User: The target is a bacterial zinc-binding protein: MANTTPLVYSCSGCSDIAQITNHVAIALDRTGDAEMSCITGVGGNVPGLVKVAKSGRPLIVLDGCPMACCKSCLQERDLEPDVYVRFDELGFKKNKGKDFIPEEADRAVEIVKDIIAKSNLDVS

The starting minibinder is: SQPAEYAMRKLKAALEKIEKKQPRKAKTQLALAERNVELIEDPKERRMFEEMIKIVEKKLEELEAN

Predicted starting complex, target first:
């Protein structure tokens, strides 16, 4: 039986928005809505992690800003996101020198879950 | 406004996905457009984008019926 659970990749940047993308990826993994995988392994061309990325599973990609580093890593391996979310386009603002606000991160989880549901990834 | 600009980009992206026969990806773009429309403060502008979303939704439904 092929594994059809979506893979989720989050931004590895240092900003609070990037940390929110990581929080969302972890939350999706913990609830079973997706399996979190390592974007730095994809970017670094680590064979086992690239193999997982190329498995044919749906790809959920979460970037924090216009630099789109997470998407770019996948594109270097000839992969395109199935669901792409850039958090700066959703009203999330960078706060210099501060940690993310837990309520804001929880709201981000709900927003991304809704987008995934509306994207109908489970239709074959 | 910035939310309106993002909503327009997502609506255009949704139409591009419909043209390419990619209904699942078009649904993602529509969901993103809806999120930005919710952030539009001017009621007249928000209503205009809500009507555009309905038009794109109808085109997407037509694609999936085939």
């Amino acid at each position: 039986m092929a594994n059809t659970t979506p893979l989720v990749y989050s931004c590895s940047g240092c900003s609070d928005i990037a940390q929110i993308t990581n929080h969302v990826a972890i939350a999706l993994d913990r609830t079973g809505d997706a399996e979190m995988s390592c974007i730095t392994g994809v970017g670094g061309n680590v064979p086992g992690l690239v193999k997982v990325a190329k498995s044919g599973r749906p790809l959920i990609v979460l970037d924090g800003c216009p630099m789109a580093c997470c998407k770019s890593c996948l594109q270097e391996r000839d992969l395109e996101p199935d669901v792409y979310v850039r958090f700066d386009e959703l009203g999330f603002k960078k706060n210099k020198g501060k940690d993310f606000i837990p309520e804001e991160a929880d709201r981000a989880v709900e927003i991304v879950k809704d987008i995934i549901a509306k994207s109908n990834l489970d239709v074959s | 406004s910035q939310p309106a600009e993002y909503a327009m980009r997502k609506l255009k992206a949704a139409l591009e996905k419909i043209e390419k026969k990619q209904p699942r990806k078009a649904k993602t773009q529509l969901a993103l457009a809806e999120r930005n429309v919710e952030l539009i403060e001017d009621p007249k502008e928000r209503r205009m984008f809500e009507e555009m979303i309905k038009i794109v939704e109808k085109k997407l439904e037509e694609l999936e019926a085939n």

Expert: All the structures and binding outcomes here are computational predictions, and none has been measured.

User: The first step is K27->R/R35->K, in the binder's second helix. How does it fare?

Expert: It ranks higher than the start and becomes the reference. K27 only grazes the target's K118, S119 and N120, whereas R27 rests against S119. K35 keeps the salt bridge to target D114 and the contact with I111, trades L90 for I115, and sits near the similarly charged K118. Binder K25 also gains a hydrogen bond to the backbone of target P81. Closer packing at 27 may help, but either replacement could be responsible.

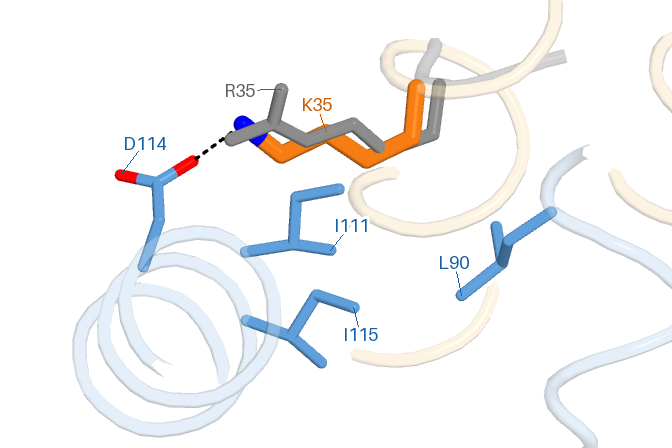
R35->K beside target L90, I111, D114 and I115, with the old side chain gray, the new one orange and target residues blue. Here and below, any dashes link polar atoms that lie close in one sampled model; the discussion ignores those that don't recur across predictions.

User: What does R24->L/K25->R/K35->N/E64->T do?

Expert: Predicted binding is much weaker, and the binder has no reliable placement, so only the old contacts can be read. R24 forms a salt bridge with target D82, and K35 forms one with D114. Leucine and asparagine can make neither, which is a plausible cost. The step also alters K25, with its bond to target P81, and the third helix's E64, which only brushes target N120.

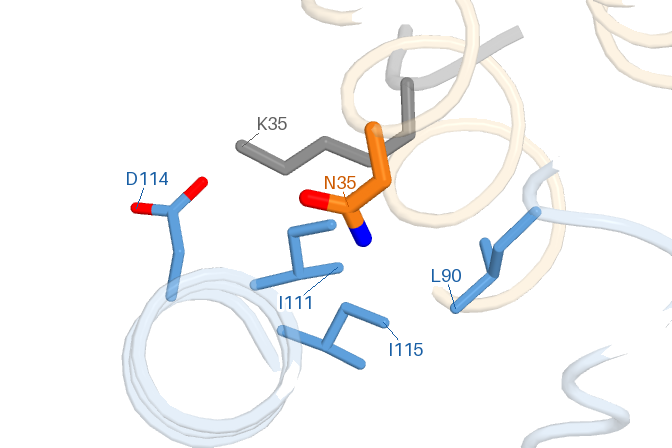
K35->N with target L90, I111, D114 and I115.

User: And Y6->D/E34->Q/L39->N?

Expert: This ranks far below the reference, with no trustworthy model of the complex. Y6, in the first helix, lies against target E89, so aspartate there would put one acid beside another. Glutamine at 34 gives up the charge that pairs with target K118. Both could matter more than the faint touch of L39 on target L90 and G91, though the effects aren't separated.

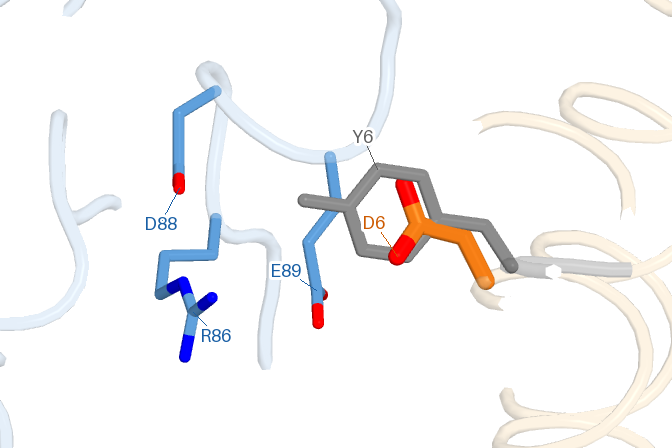
Y6->D with target R86, D88 and E89.

User: How about R24->M/E64->Y?

Expert: The pair is expected to hurt. M24 still touches target L121, but loses arginine's contact with N120 and its salt bridge and backbone hydrogen bond to D82. Y64 finds no lasting partner. Binder R27 picks up contacts with target K118 and N120, including a hydrogen bond to the K118 backbone, but these apparently don't compensate.

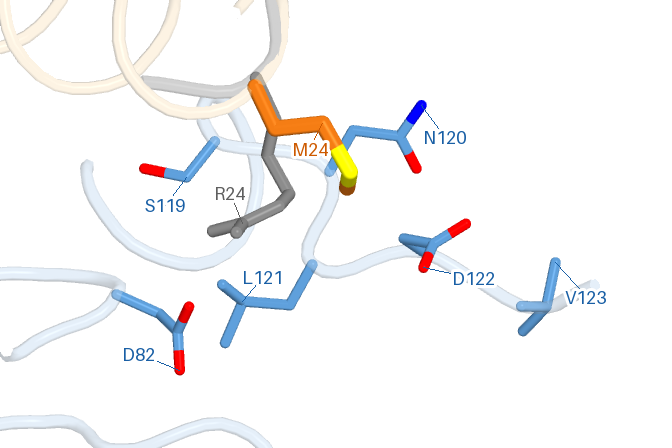
R24->M with target D82, S119, N120 and L121.

User: What happens with R27->S/E34->W, both in the second helix?

Expert: The design is predicted to bind much worse, and its position on the target becomes uncertain. Serine is probably too short to reproduce the contact between R27 and target S119. Tryptophan puts a bulky, neutral ring where E34 pairs with target K118. Either change could account for the drop.

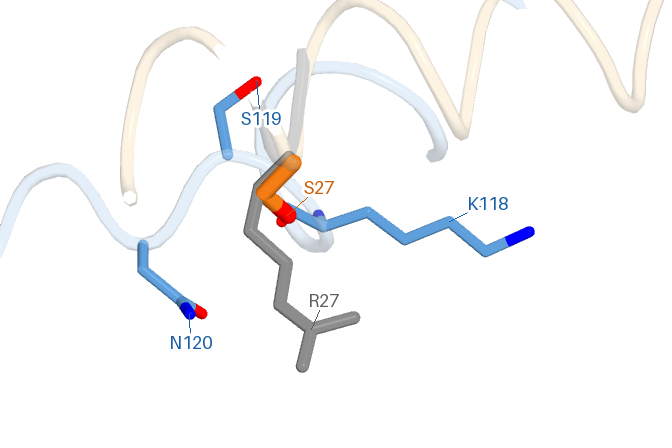
R27->S, overlaid on the earlier design's pose, with target K118, S119 and N120.

User: Next is R27->K/L32->F/K35->R/E64->L.

Expert: It ranks far lower, without a dependable binding pose. K27 and R35 simply restore the starting residues, which are compatible with a modelled interface, so suspicion falls on the other two. L32 nestles against target L90 and I115, where a rigid phenyl ring may not fit. E64 is peripheral, but its replacement can't be cleared.

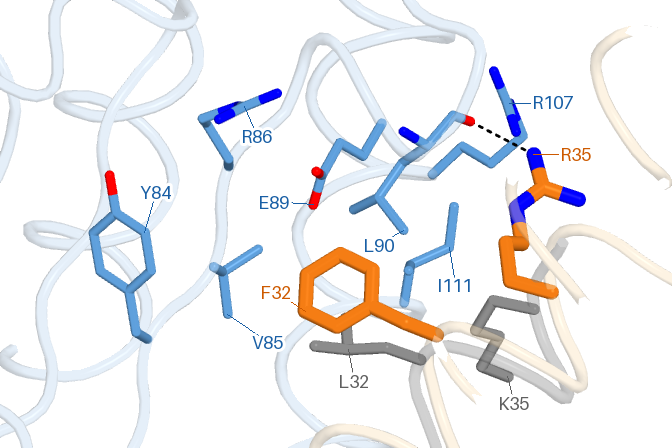
K35->R and L32->F with target V85, L90, R107 and I111.

User: What about N36->Y alone?

Expert: Predicted binding is weaker. N36, in the second helix, hydrogen-bonds to the backbone of target E89. Tyrosine also bonds to E89 and leans against it and L90, so locally it looks attractive. Elsewhere, however, binder K10 loses its salt bridge to E89 and binder K25 loses its bond to P81. The larger ring may shift the binder enough to cost more than it adds.

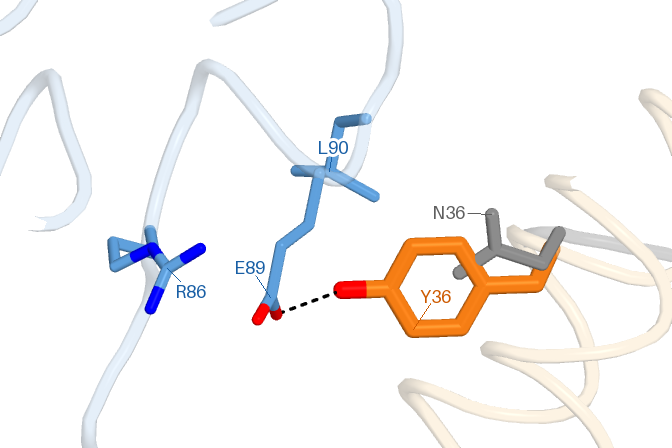
N36->Y with target R86, E89 and L90.

User: How does Y6->N/T28->Q/K35->H compare?

Expert: It ranks lower. N6 stays against target E89 and bonds to its backbone. Q28 keeps threonine's contact with target V83 and hydrogen bond to S119, while also reaching I115 and the D82 backbone. But H35 has only a hydrogen bond to target D114 in place of a salt bridge, and it leaves I115. Binder R24 loses its D82 salt bridge and L121 contact, and R27 comes off S119. The longer glutamine may be displacing these neighbors, although it isn't tested alone.

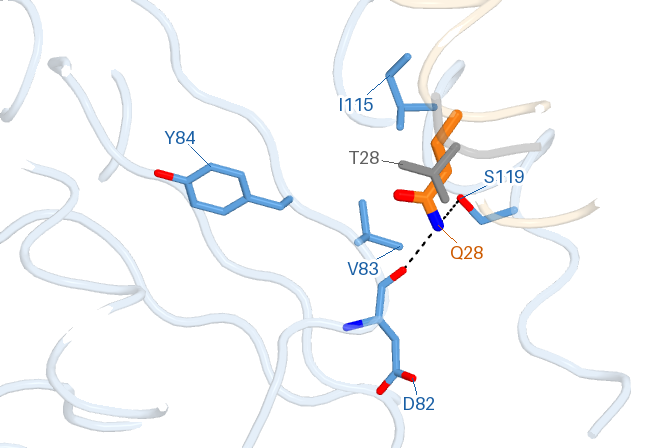
T28->Q with target D82, V83, I115 and S119.

User: Does A31->V change anything?

Expert: It is expected to hurt. Valine, in the second helix, meets the same target residues as alanine, I115 and K118, but the contacts around it rearrange. Binder T28 moves from target V83 to I115, R27 gains K118, R24 leaves N120, and K25 loses its bond to P81. This suggests that the two helices lie too close here to accept a branched side chain comfortably.

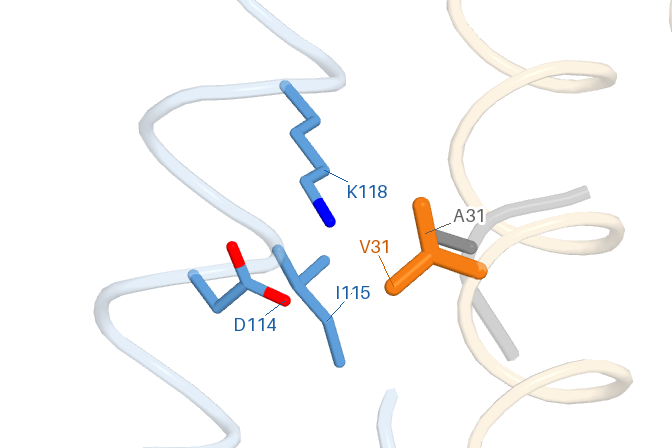
A31->V with target D114, I115 and K118.

User: What comes of R27->I/K35->Y/N36->G/L39->D?

Expert: Predicted binding falls sharply, and no convincing complex emerges. The step removes the arginine beside target S119 and the lysine paired with D114. Glycine may loosen the helix where N36 bonds to the target's E89 backbone, and aspartate at 39 brings a charge near the target's hydrophobic L90. With so much changed, no single replacement can be blamed.

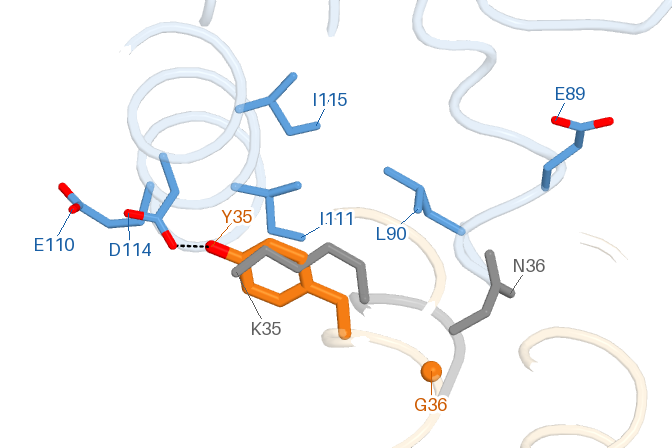
K35->Y and N36->G with target E89, L90, I111 and D114.

User: And Y6->I/K10->H/R27->Q/L39->A?

Expert: This ranks much lower, and where the binder would sit is unclear. In the first helix, Y6 lies along target E89 and K10 forms a salt bridge with it. Isoleucine lacks the flat ring and histidine is mostly uncharged, so that patch may weaken just as R27 is lost beside target S119. L39 has little contact to give up.

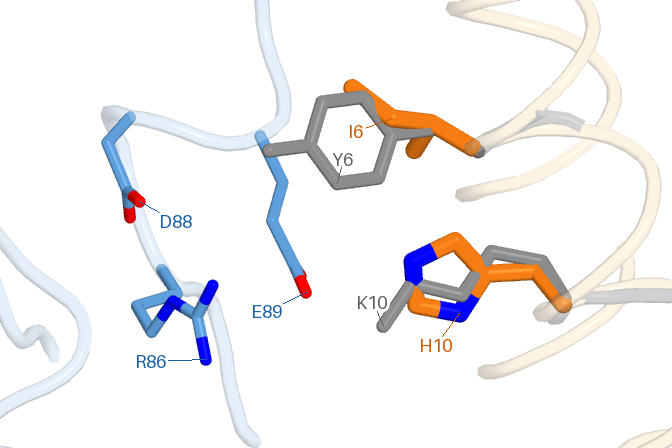
Y6->I and K10->H, overlaid on the earlier design's pose, with target R86, D88 and E89.

User: What does R9->K do in the first helix?

Expert: It is expected to help, and K9 is carried into the new reference. Both side chains form a salt bridge with target E89 while sitting near the positive R86, so the contacts don't explain the gain. Lysine's smaller charged group may be easier to accommodate between the two.

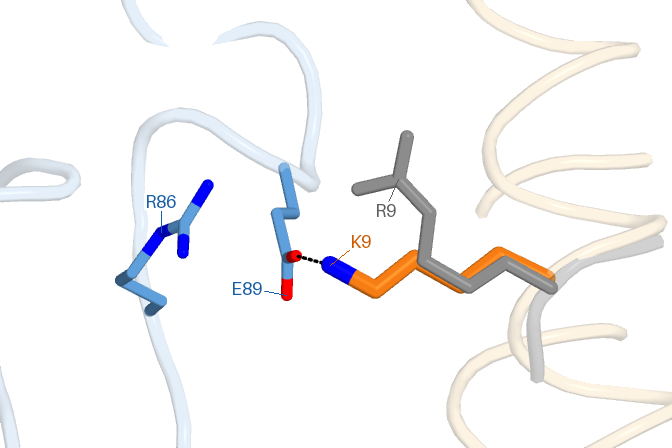
R9->K with target R86 and E89.

User: Next, R24->Q/R27->Y/A31->I/N36->H?

Expert: The design is predicted to bind far worse, with no credible pose to inspect. Isoleucine at 31 is larger than the valine that already ranks lower there, making crowding against target I115 and K118 a reasonable guess. The step also removes the charge that R24 offers target D82, and replaces the side chains meeting target S119 and the E89 backbone.

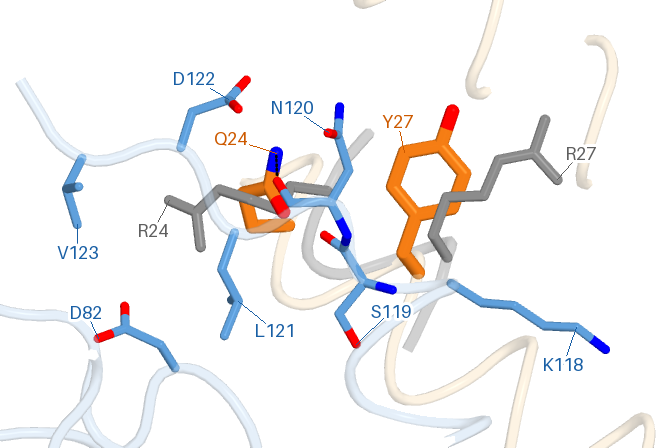
R24->Q and R27->Y with target D82, K118, S119, N120 and L121.

User: How does K10->F/R24->I/L32->M/E57->F turn out?

Expert: It ranks higher, and all four replacements enter the reference. F10 lies against target E89 instead of forming a salt bridge. I24 likewise gives up the bridge to target D82, touching L121 and S124. M32 keeps target L90 and exchanges I115 for V85, while F57, in the third helix, makes no consistent contact. Binder R27 gains contact and a backbone hydrogen bond with target K118, and K35 reaches L90.

Nonpolar packing seems able to make up for these two salt bridges. Still, the earlier steps with leucine or methionine at 24 rank lower, so hydrophobicity there is no guarantee, and the credit can't be assigned.

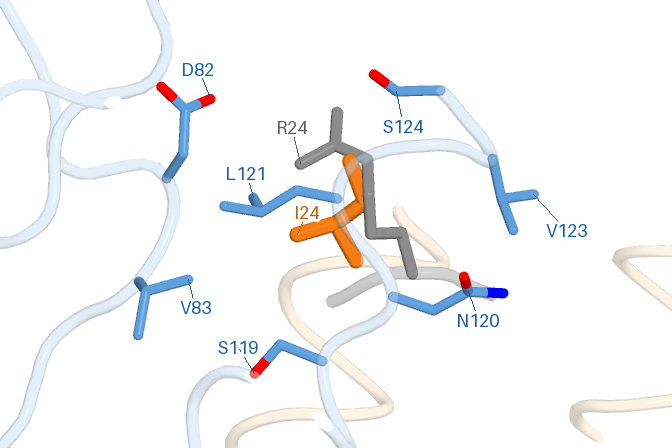
R24->I with target D82, N120, L121 and S124.

User: What about P3->N/K35->Y/N36->R?

Expert: Predicted binding is stronger, so this becomes the reference. Y35 drops the salt bridge to target D114 and the I115 contact, but covers L90 and I111 and hydrogen-bonds to R107. It also removes a positive charge from beside target K118. R36 preserves the bond to the target's E89 backbone and adds contact with L90. Binder M32 shifts from target V85 back to I115, R27 leaves K118, and position 3 stays off the interface.

Tyrosine's ring and hydroxyl plausibly suit a hydrophobic patch with a polar rim. The same Y35 appears in an earlier step that ranks far lower, so the accompanying residues matter.

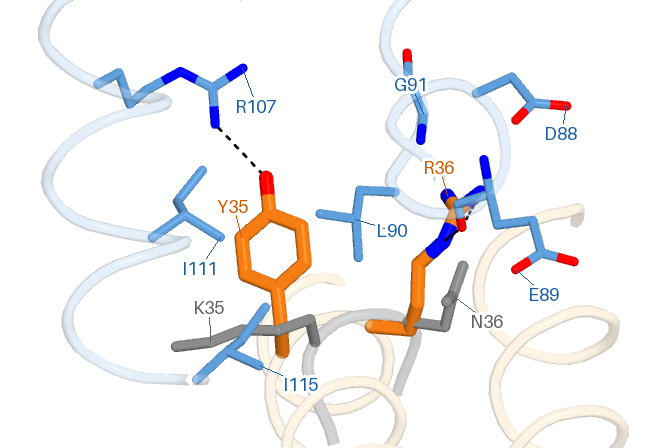
K35->Y and N36->R with target E89, L90, R107 and I111.

User: What is the effect of R27->V by itself?

Expert: It is expected to hurt badly. Arginine lies along target S119 and N120, at the end of a helix, whereas valine touches I115 and K118. Binder T28 loses its hydrogen bond to S119, A31 loses K118, and M32 loses I115, while E34 ends up near the target's negative D114. The short, branched side chain appears to let the binder's second helix settle in a less favorable position.

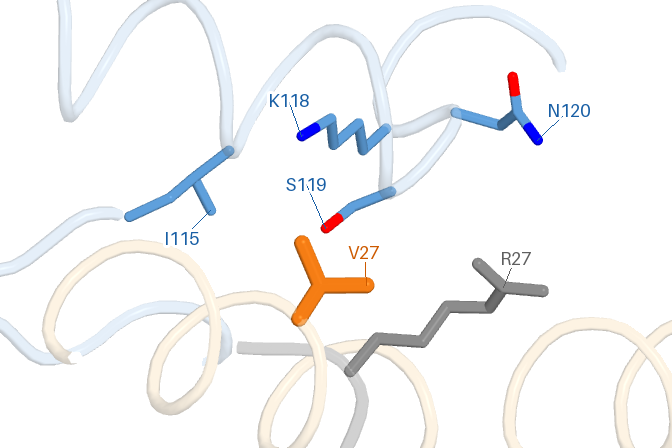
R27->V with target I115, K118, S119 and N120.

User: And M32->K/Y35->R?

Expert: That ranks far lower and yields no reliable arrangement of the two proteins. Lysine would put a charge where M32 meets the target's hydrophobic L90 and I115, which is probably costly. Arginine at 35 is tolerated in the starting design, but here it replaces tyrosine's hydrogen bond to target R107 with possible repulsion.

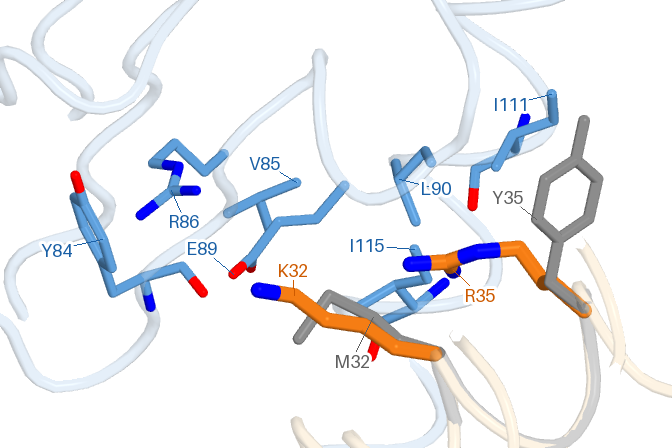
M32->K and Y35->R, overlaid on the earlier design's pose, with target V85, L90, I111 and I115.

User: How does R27->I/E34->K fare?

Expert: Predicted binding is much weaker. I27 touches target I115, K118 and S119 but not N120, and binder T28 again loses its hydrogen bond to S119, as it does with V27. Binder I24 moves from target L121 to S119. K34 cannot form glutamate's salt bridge with target K118 and only skims I111. A shifted helix and the reversed charge may both contribute.

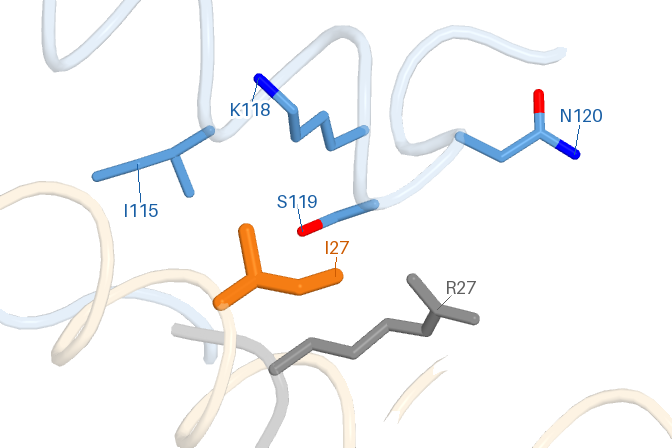
R27->I with target I115, K118, S119 and N120.

User: Which design comes out best overall?

Expert: The reference from the P3->N/K35->Y/N36->R step ranks far above the start, and its interface is predicted with confidence. Relative to the start, it carries P3->N/R9->K/K10->F/R24->I/K27->R/L32->M/R35->Y/N36->R/E57->F.

Its sequence is: SQNAEYAMKFLKAALEKIEKKQPIKARTQLAMAEYRVELIEDPKERRMFEEMIKIVFKKLEELEAN

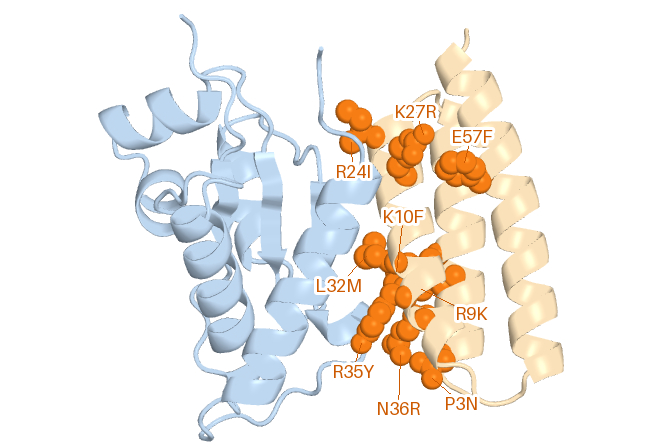
The final complex, with the target pale blue, the binder pale orange and side chains that differ from the start as orange spheres.

User: What does this target want from a binder?

Expert: The predictions favor a helix that covers the target's hydrophobic L90, I111 and I115, with polar contacts around them. On the binder, that means a small alanine at 31, a flexible nonpolar residue such as methionine at 32, and tyrosine at 35 reaching target R107. E34 supplies an acid for target K118, and R36 bonds to the E89 backbone.

Farther along, the favored design has T28 hydrogen-bonding to target S119, a long arginine at 27 beside S119 and N120, I24 against L121, and K25 bonding to the P81 backbone. Its first helix surrounds target E89 with aromatic residues at 6 and 10 and lysine at 9.

The clearest things to avoid are valine at 27 or 31 and tyrosine at 36, each of which ranks lower on its own. Combined steps also argue, less directly, against a charge or rigid ring at 32, an acid at 6, and losing the acid at 34. The salt bridges to target D82 and D114 appear dispensable when good packing replaces them, while extra local contacts tend not to help when they disturb the rest of the predicted interface.